# A nanobody against a Thermus DUF6883 protein

The target was a DUF6883 domain-containing protein from Thermus, or possibly one domain of it.

Target sequence: MALGFSPEAPEALEEALLRHTEEAEEVARRPGFLGQGLVLVLRGPLRGPRREVLLQSVWYLEEEGAAARLVTAYPWRGR

Starting nanobody (VHH): EVQLVESGGGLVQAGGSLRLSCVASGISLKYGAAAWYRQPPGNERDWVATIFAKATLYADSVKGRFTVSRDNAKNTLYLQMNSLEPEDTATYYCWDERHKIWGQGTLVTVSS

This is the structural model for those sequences.
């Protein structure tokens, strides 16, 4: 809501998340479930039409490849 | 036209180095995951390295010897290959996950 994304134009959020991944820094990584794959934690800006927030996003990467899946994301408050 | 074009392959002696490049046109490589794969003669295509955001990941067989990087201004993915061994002989392919496209490949031959 406060970021200004429209539910009728979900592509804007997708593009903002992709840009977030370009700007973000890796803050953690750990093995995936049962040691398979890799979980990456990124932190960086998510820029909405009205404003930006600091976002922490969690991604799963398959061990054999480039496939990256968003697991969760939430505003990071710095605490 | 959308394509990925690899270059930099060739014949090199064991212990040597090569730098591969993958230049994209018609798409941008700066978003999403981009990767290098290789196909040794007579074998399946194997994952080598991935870059996603600023993070890099490597297959165990190349860790410490290969470095993947991305220059977003040049729309280019790189693979720096050091301490090459005959087992690294393969055709190397660039992969862009977001657009699901492969490059044409560049052949690397490492002689003993």
């Amino acid at each position: 809501m406060a970021l200004g994304f429209s539910p009728e134009a979900p592509e804007a959020l997708e593009e903002a998340l992709l840009r977030h991944t370009e700007e973000a820094e890796e803050v953690a990584r750990r093995p995936g479930f049962l040691g398979q794959g890799l979980v990456l934690v990124l932190r960086g800006p998510l820029r909405g039409p009205r404003r930006e927030v600091l976002l922490q996003s969690v991604w799963y990467l398959e061990e054999e490849g480039a496939a990256a899946r968003l697991v969760t994301a939430y505003p990071w408050r710095g605490r | 036209e959308v394509q990925l074009v690899e270059s930099g392959g060739g014949l090199v002696q064991a212990g040597g180095s090569l730098r591969l490049s993958c230049v994209a046109s018609g798409i941008s490589l700066k978003y999403g995951a981009a990767a290098w794969y290789r196909q040794p003669p007579g074998n399946e295509r194997d994952w080598v390295a991935t870059i996603f955001a600023k993070a890099t990941l490597y297959a165990d067989s190349v860790k410490g010897r290969f470095t993947v990087s991305r220059d977003n201004a040049k729309n280019t993915l790189y693979l720096q290959m050091n301490s090459l061994e005959p087992e690294d002989t393969a055709t190397y392919y660039c992969w862009d996950e977001r657009h699901k496209i492969w490059g044409q490949g560049t052949l690397v031959t490492v002689s003993s």

The site on the target comprised a charged helix (E15, L18, R19, T21, E22), hydrophobic strand residues (L38, L40, W59, L61, A68) and a loop running from acidic E62, E63 and E64 into small G65, A66 and A67.

Numbering is sequential along each chain, not an antibody scheme, and residues below belong to the binder unless marked as the target's. All structures and binding outcomes were computer predictions, not measurements. Each variant was built from, and compared with, the best so far: the working design.

## 1. K30->E + E97->D

This pair of swaps was expected to leave binding about as it was. In CDR1, E30 lay against target E22 as the lysine had, and in CDR3 the shorter D97 still met target A66 and A67. Elsewhere, R98 gained a salt bridge with target E15, while T56 lost a hydrogen bond to target R29. Neither swap was kept.

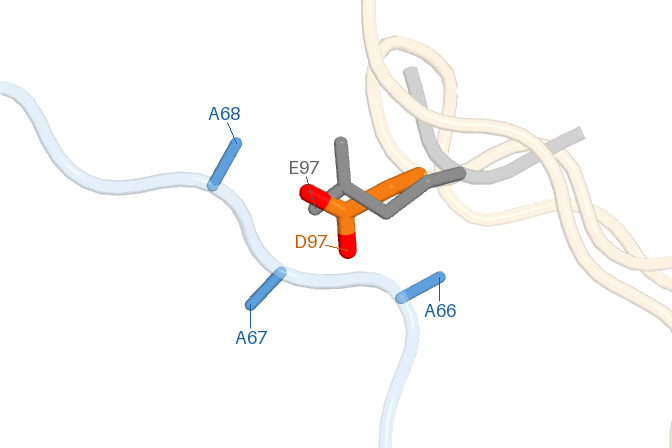
E97->D beside target A66, A67 and A68, with the old side chain gray, the new one orange and target residues blue. Only one of the repeated predictions is pictured each time, with dashes for its possible hydrogen bonds; the discussion ignores those that don't recur across predictions.

## 2. K30->E + Y31->L

The predicted outcome was a gain of affinity. E30 now formed a salt bridge with target R19, while L31 kept the tyrosine's contacts with target L18 and R19 but not E22. Since K30->E had made no such bridge alongside Y31, the smaller leucine may have let the charges pair. This became the working design.

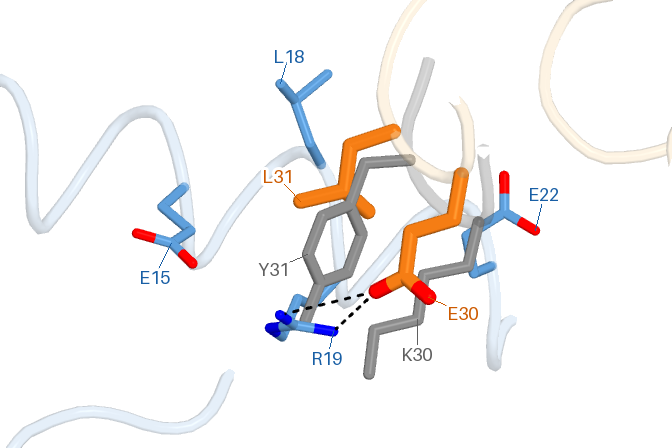
Y31->L and K30->E with target E15, L18, R19 and E22.

## 3. A34->K + T50->V + E97->D

Predicted binding after these swaps improved. In CDR2, T50 had only grazed the target loop, whereas V50 rested against target L61 and A66. Trading a hydroxyl for a methyl plausibly suited that nonpolar spot, although no swap was isolated. Position 34 in CDR1 made no lasting contact before or after, and D97 stayed against target A67. All three were carried forward.

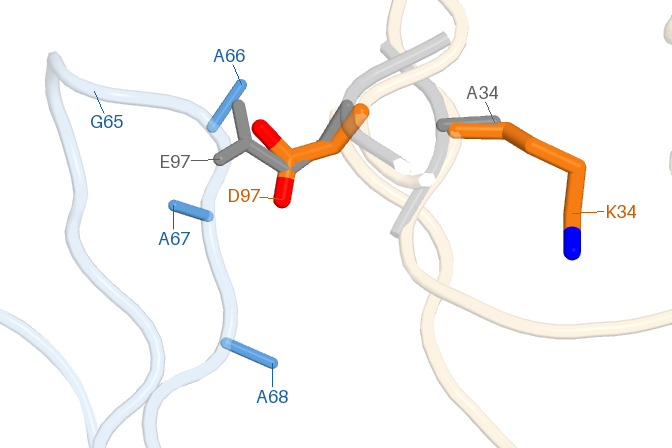
E97->D and A34->K with target G65 through A68.

## 4. A53->E + D97->E

On this prediction, the swaps would make binding much weaker. A53 in CDR2 had touched target T21, and D97 target A67, but the variant could not be placed reliably, leaving no new contacts to interpret. A carboxylate at 53 may have been too large, or repelled by nearby target acids. Both swaps were dropped.

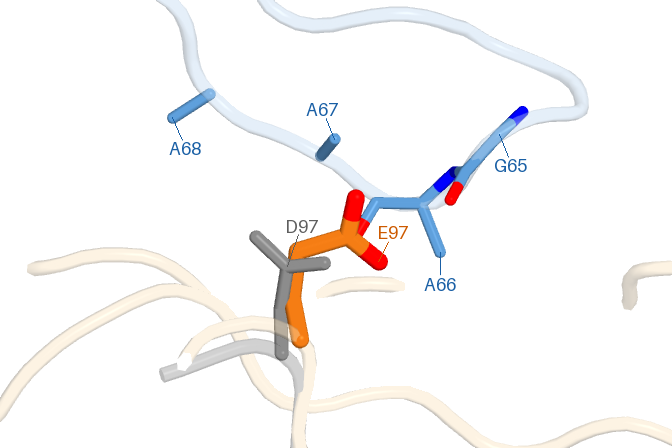
D97->E near target G65 through A68, with the variant laid onto the earlier design's pose.

## 5. G32->L + A53->S

These swaps were expected to weaken binding. L32 in CDR1 leaned on target L18, which glycine had hardly reached, and S53 replaced alanine's nonpolar contact with a hydrogen bond to the backbone of target T21. These apparent gains did not explain the loss. The working design stood.

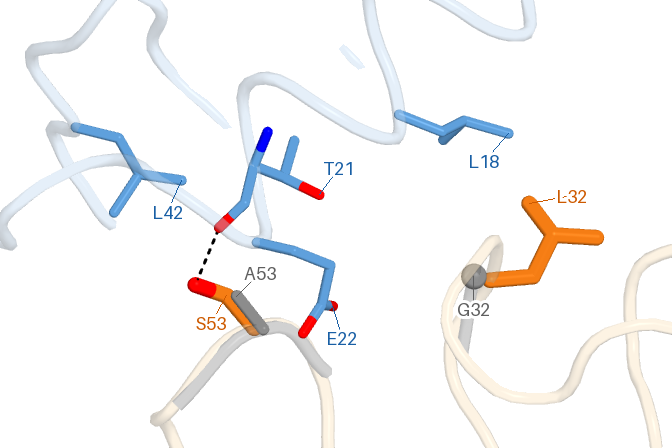
A53->S and G32->L with target L18, T21, E22 and L42.

## 6. A55->V + L57->K

For this CDR2 pair, the prediction was higher affinity. V55 offered target L40 a larger nonpolar side chain than alanine had. K57 preserved leucine's contacts with target L38 and L61 and added a hydrogen bond to the backbone of target E63. Lysine's hydrocarbon stem and charged tip probably suited this border between hydrophobic strands and acidic loop. Framework Y37 and W47 also gained hydrogen bonds to the backbone of target A66 and G65, respectively. Both swaps entered the working design.

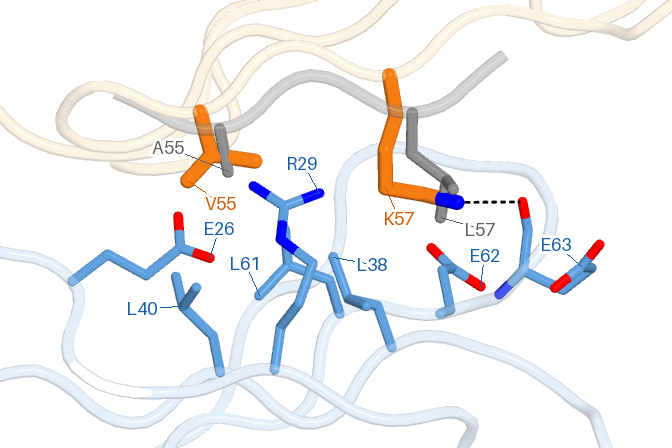
L57->K and A55->V with target L38, L40, L61 and E63.

## 7. A53->F + W95->L

Modelled binding after these swaps was sharply reduced. F53 reached beyond target T21 to E26 and L42, but its neighbour F52 lost target T21, and K54 lost its hydrogen bond to the backbone of target A24. The ring may have wedged CDR2 away. Position 95 in CDR3 only brushed target A66 with either side chain. The variant was discarded.

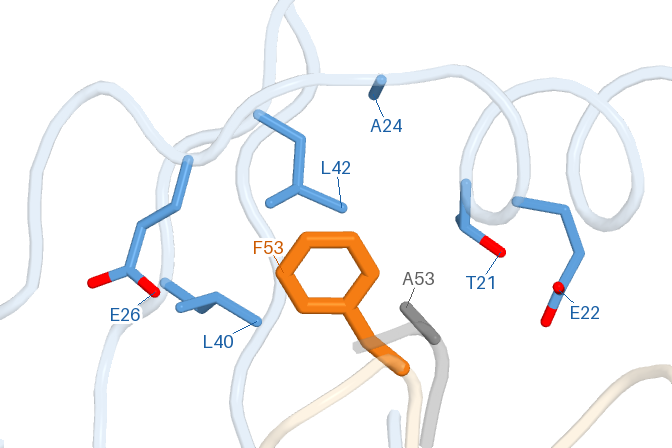
A53->F among target T21, A24, E26 and L42.

## 8. K57->A + D97->E

As predicted here, the pair would make binding weaker. A57 gave up lysine's contacts with target L38 and L61 and its hydrogen bond to target E63. E97 touched target A67 as well as A66, but alanine's short reach seemed to outweigh that addition. K57 and D97 stayed.

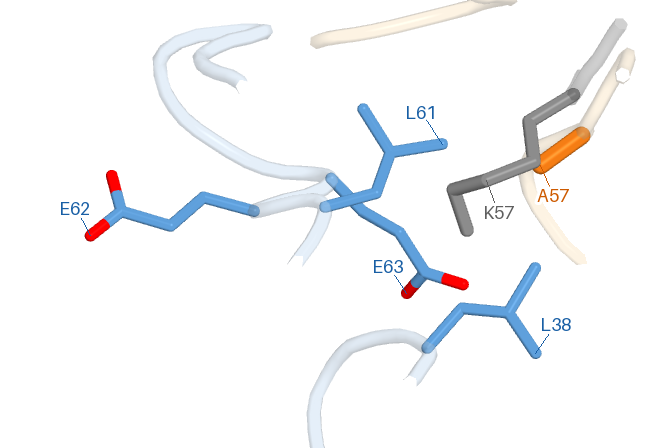
K57->A with target L38, L61, E62 and E63.

## 9. L31->I + A53->L + W95->I

This trio was expected to weaken binding greatly. L31 had spanned target E15, L18 and R19, whereas I31 met only target L18, and the E30 salt bridge disappeared. L53 added target L42, and I95 drew closer to target A66. Branching near the backbone at 31 or bulk at 53 could have disturbed the fit against the helix. None was kept.

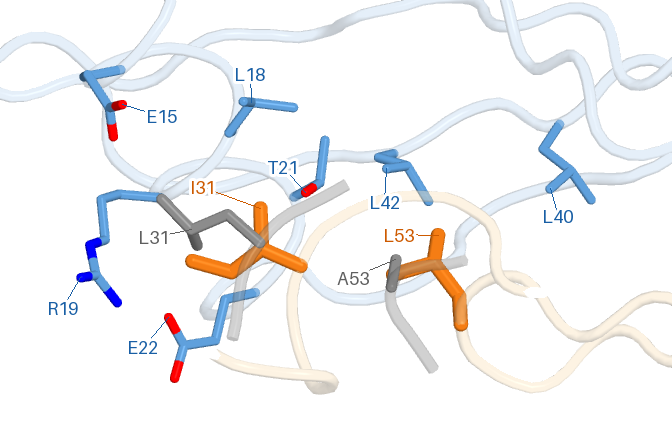
L31->I and A53->L with target E15, L18, R19, T21 and L42.

## 10. E30->R + V55->A

The computed outcome was a loss of affinity. R30 put a positive charge near target R19, turning a salt bridge into a likely repulsion. A55 still touched target L40, though with less nonpolar surface to offer. Either swap could have contributed, and both were set aside.

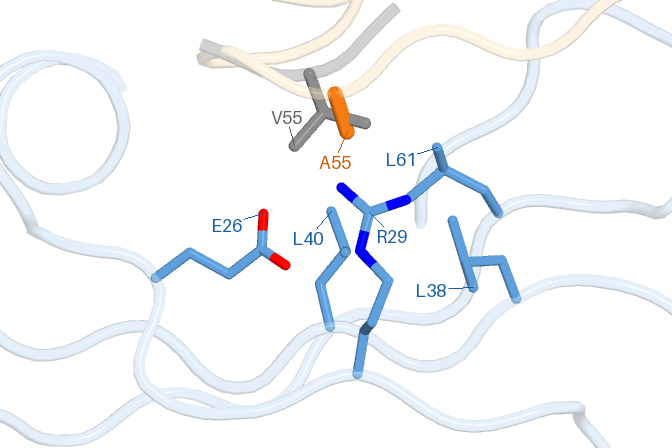
V55->A with target L38, L40 and L61.

## 11. L31->Y + V55->A

Binding after these two reversions was predicted to fall. Y31 lost target E15, gained target E22 and hydrogen-bonded to target R19, which no longer paired with E30. Tyrosine may thus have competed with the glutamate for that arginine. A55 remained on target L40, and its share of the loss was unclear. The working design was unchanged.

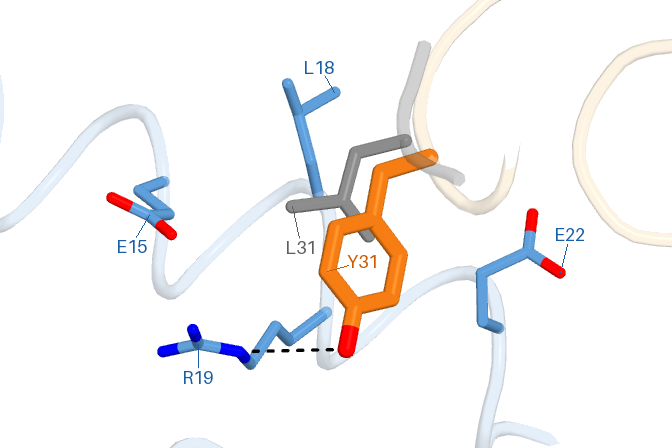
L31->Y with target E15, L18, R19 and E22.

## 12. E30->K + K57->R

On this prediction, the swaps would make binding little different. K30 lost the bridge to target R19 and only skimmed target E22. R57 kept lysine's contacts, adding a salt bridge with target E63 and a hydrogen bond to the backbone of target E62. Gains and losses may have cancelled, or neither bridge mattered much. The pair was not adopted.

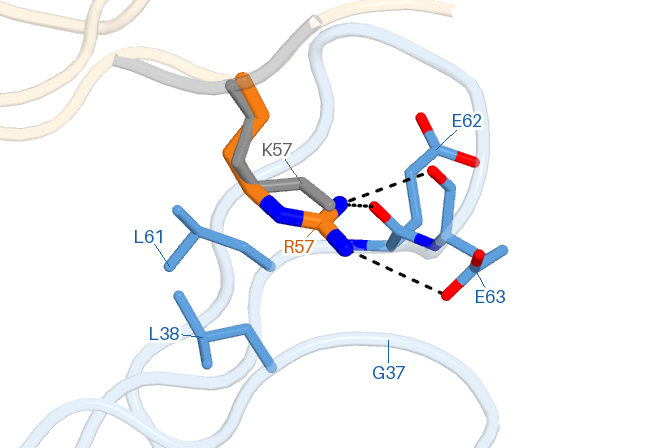
K57->R with target L38, L61, E62 and E63.

## 13. L31->Y + V55->A + K57->R

Together these were expected to weaken binding severely. Y31 again bonded to target R19 as the E30 bridge vanished, A55 stayed on target L40, and R57 paired with target E63. Only R57 distinguished this from variant 11, which lost less, so arginine appeared inferior to lysine in this background, for reasons the contacts did not reveal. Nothing was carried forward.

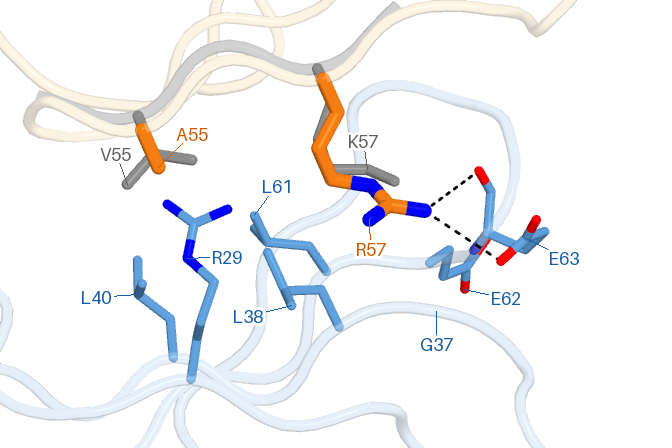
K57->R and V55->A with target L38, L40, L61 and E63.

## 14. E30->L + A35->V

The predicted result was a large loss of affinity. Uncharged L30 could not pair with target R19 and scarcely reached it. V35 in CDR1 pressed on target A66, which alanine had only grazed, while Y37 and W47 lost their hydrogen bonds to that loop. Crowding there may have compounded the missing salt bridge. Both swaps were rejected.

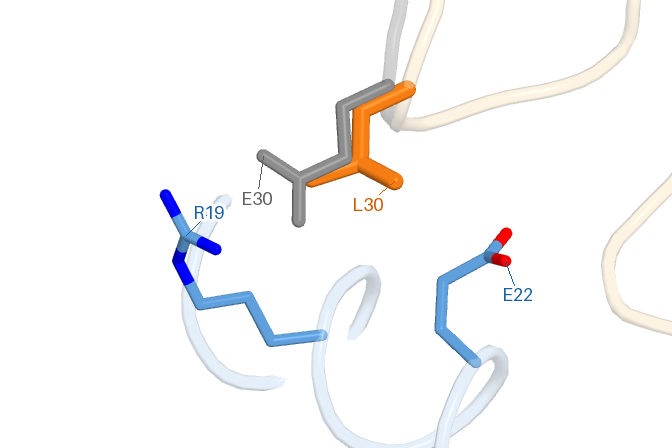
E30->L beside target R19 and E22.

## 15. F52->L + D97->V

Computed binding after these swaps was reduced. F52 in CDR2 had nestled among target T21, W59, L61 and A68, but L52 made only glancing contact with target T21 and A68. V97 met target A66 much as aspartate had, making the missing aromatic ring the likelier cause. The working design stood.

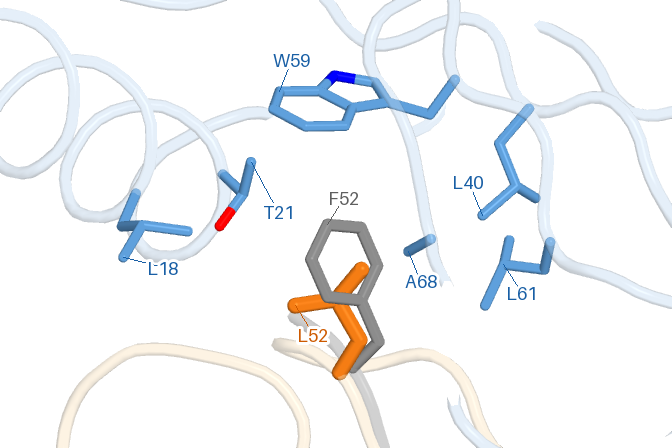
F52->L among target T21, W59, L61 and A68.

## 16. E30->D + L31->V + F52->T

By this prediction, the trio would make binding far weaker. The nanobody took a different pose, in which none of the new residues held a lasting contact. Shortening all three side chains apparently removed its grip on both the target helix and the patch around target W59. The variant was discarded.

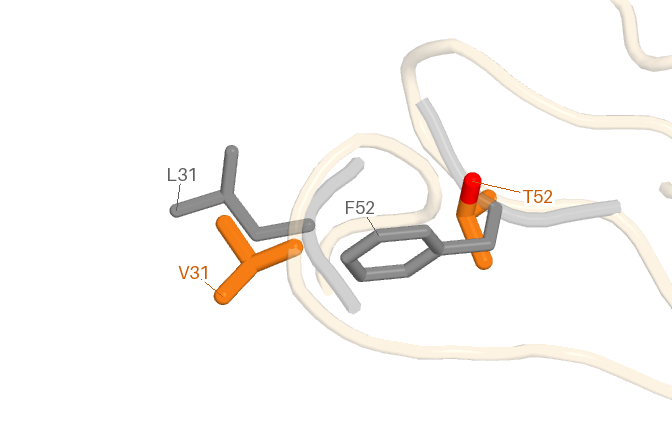
F52->T and L31->V, with the old binder laid onto the new pose and no target residue close enough to draw.

## 17. L31->P + F52->L

This pair was expected to weaken binding substantially. L52 again made only faint contacts where the ring had fitted. P31 kept target L18 and R19 but exchanged target E15 for E22, and E30 came close to that same like-charged glutamate. Proline's rigid backbone may have shifted CDR1 unfavorably. Neither swap was kept.

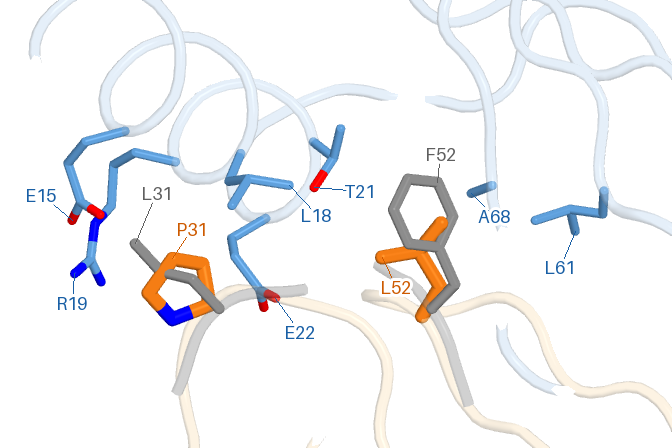
L31->P and F52->L with target L18, R19, T21, E22, L61 and A68.

## 18. A53->V + K57->F

The modelled outcome was a steep drop in affinity. V53 touched target T21 as alanine had. F57 lay against target G37, L38 and E63, but lost target L61 and could not supply lysine's hydrogen bond. W47 also lost its hold on target G65. A nonpolar ring beside the acidic loop, extra bulk at 53, or both could have been responsible. Both swaps were dropped.

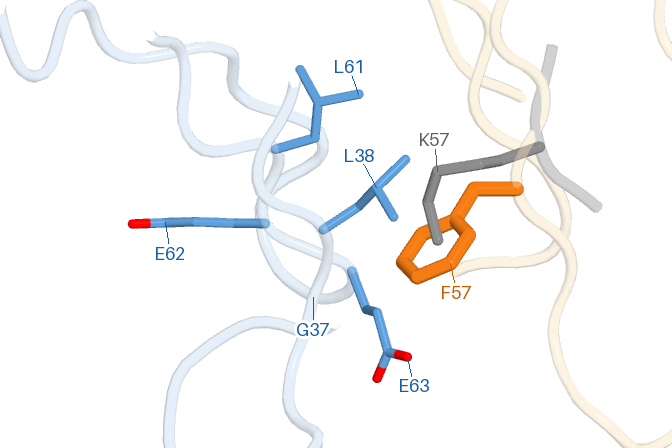
K57->F with target G37, L38, L61 and E63.

## 19. E30->G + V50->A

Predicted binding after these swaps declined. G30 had no side chain to pair with target R19, and A50 hardly reached target A66, where valine had rested. Y37 and W47 lost their hydrogen bonds to the target loop, and new ones from K57 to the backbone of target E62 and G65 apparently did not compensate. The variant was not adopted.

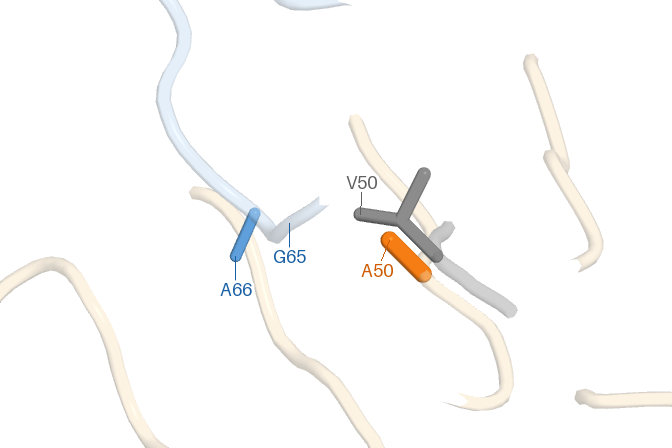
V50->A beside target G65 and A66.

## The best design overall

Variant 6 was the best, with a confidently modelled interface and far better predicted binding than the start. It carried K30->E + Y31->L + A34->K + T50->V + A55->V + L57->K + E97->D.

Final sequence: EVQLVESGGGLVQAGGSLRLSCVASGISLELGAKAWYRQPPGNERDWVAVIFAKVTKYADSVKGRFTVSRDNAKNTLYLQMNSLEPEDTATYYCWDDRHKIWGQGTLVTVSS

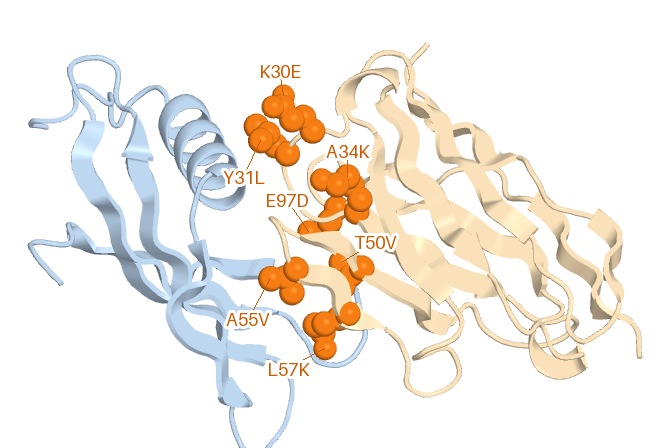
The whole final complex, with the target pale blue, the binder pale orange and side chains that differ from the start as orange spheres.

## What this target wants from a binder

Because swaps came in groups, preferences at single positions remained inferences. Along the target helix, the predictions favored leucine at 31 beside a glutamate at 30 that could pair with target R19, although lysine at 30 was tolerated alongside R57. The unaltered R70 and R98 supplied salt bridges to target E22 and E15.

In CDR2, they favored an aromatic ring at 52 for the patch around target W59, a small alanine at 53, and valines at 50 and 55. Position 57 did best with lysine, long enough to cover target L38 and L61 and able to hydrogen-bond to the acidic loop. Framework Y37 and W47 held that loop's backbone.

The predictions argued against shrinking 52, enlarging 53, placing alanine or phenylalanine at 57, and replacing leucine at 31. They also disfavored added bulk at the interface when its new contacts came with the loss of existing hydrogen bonds.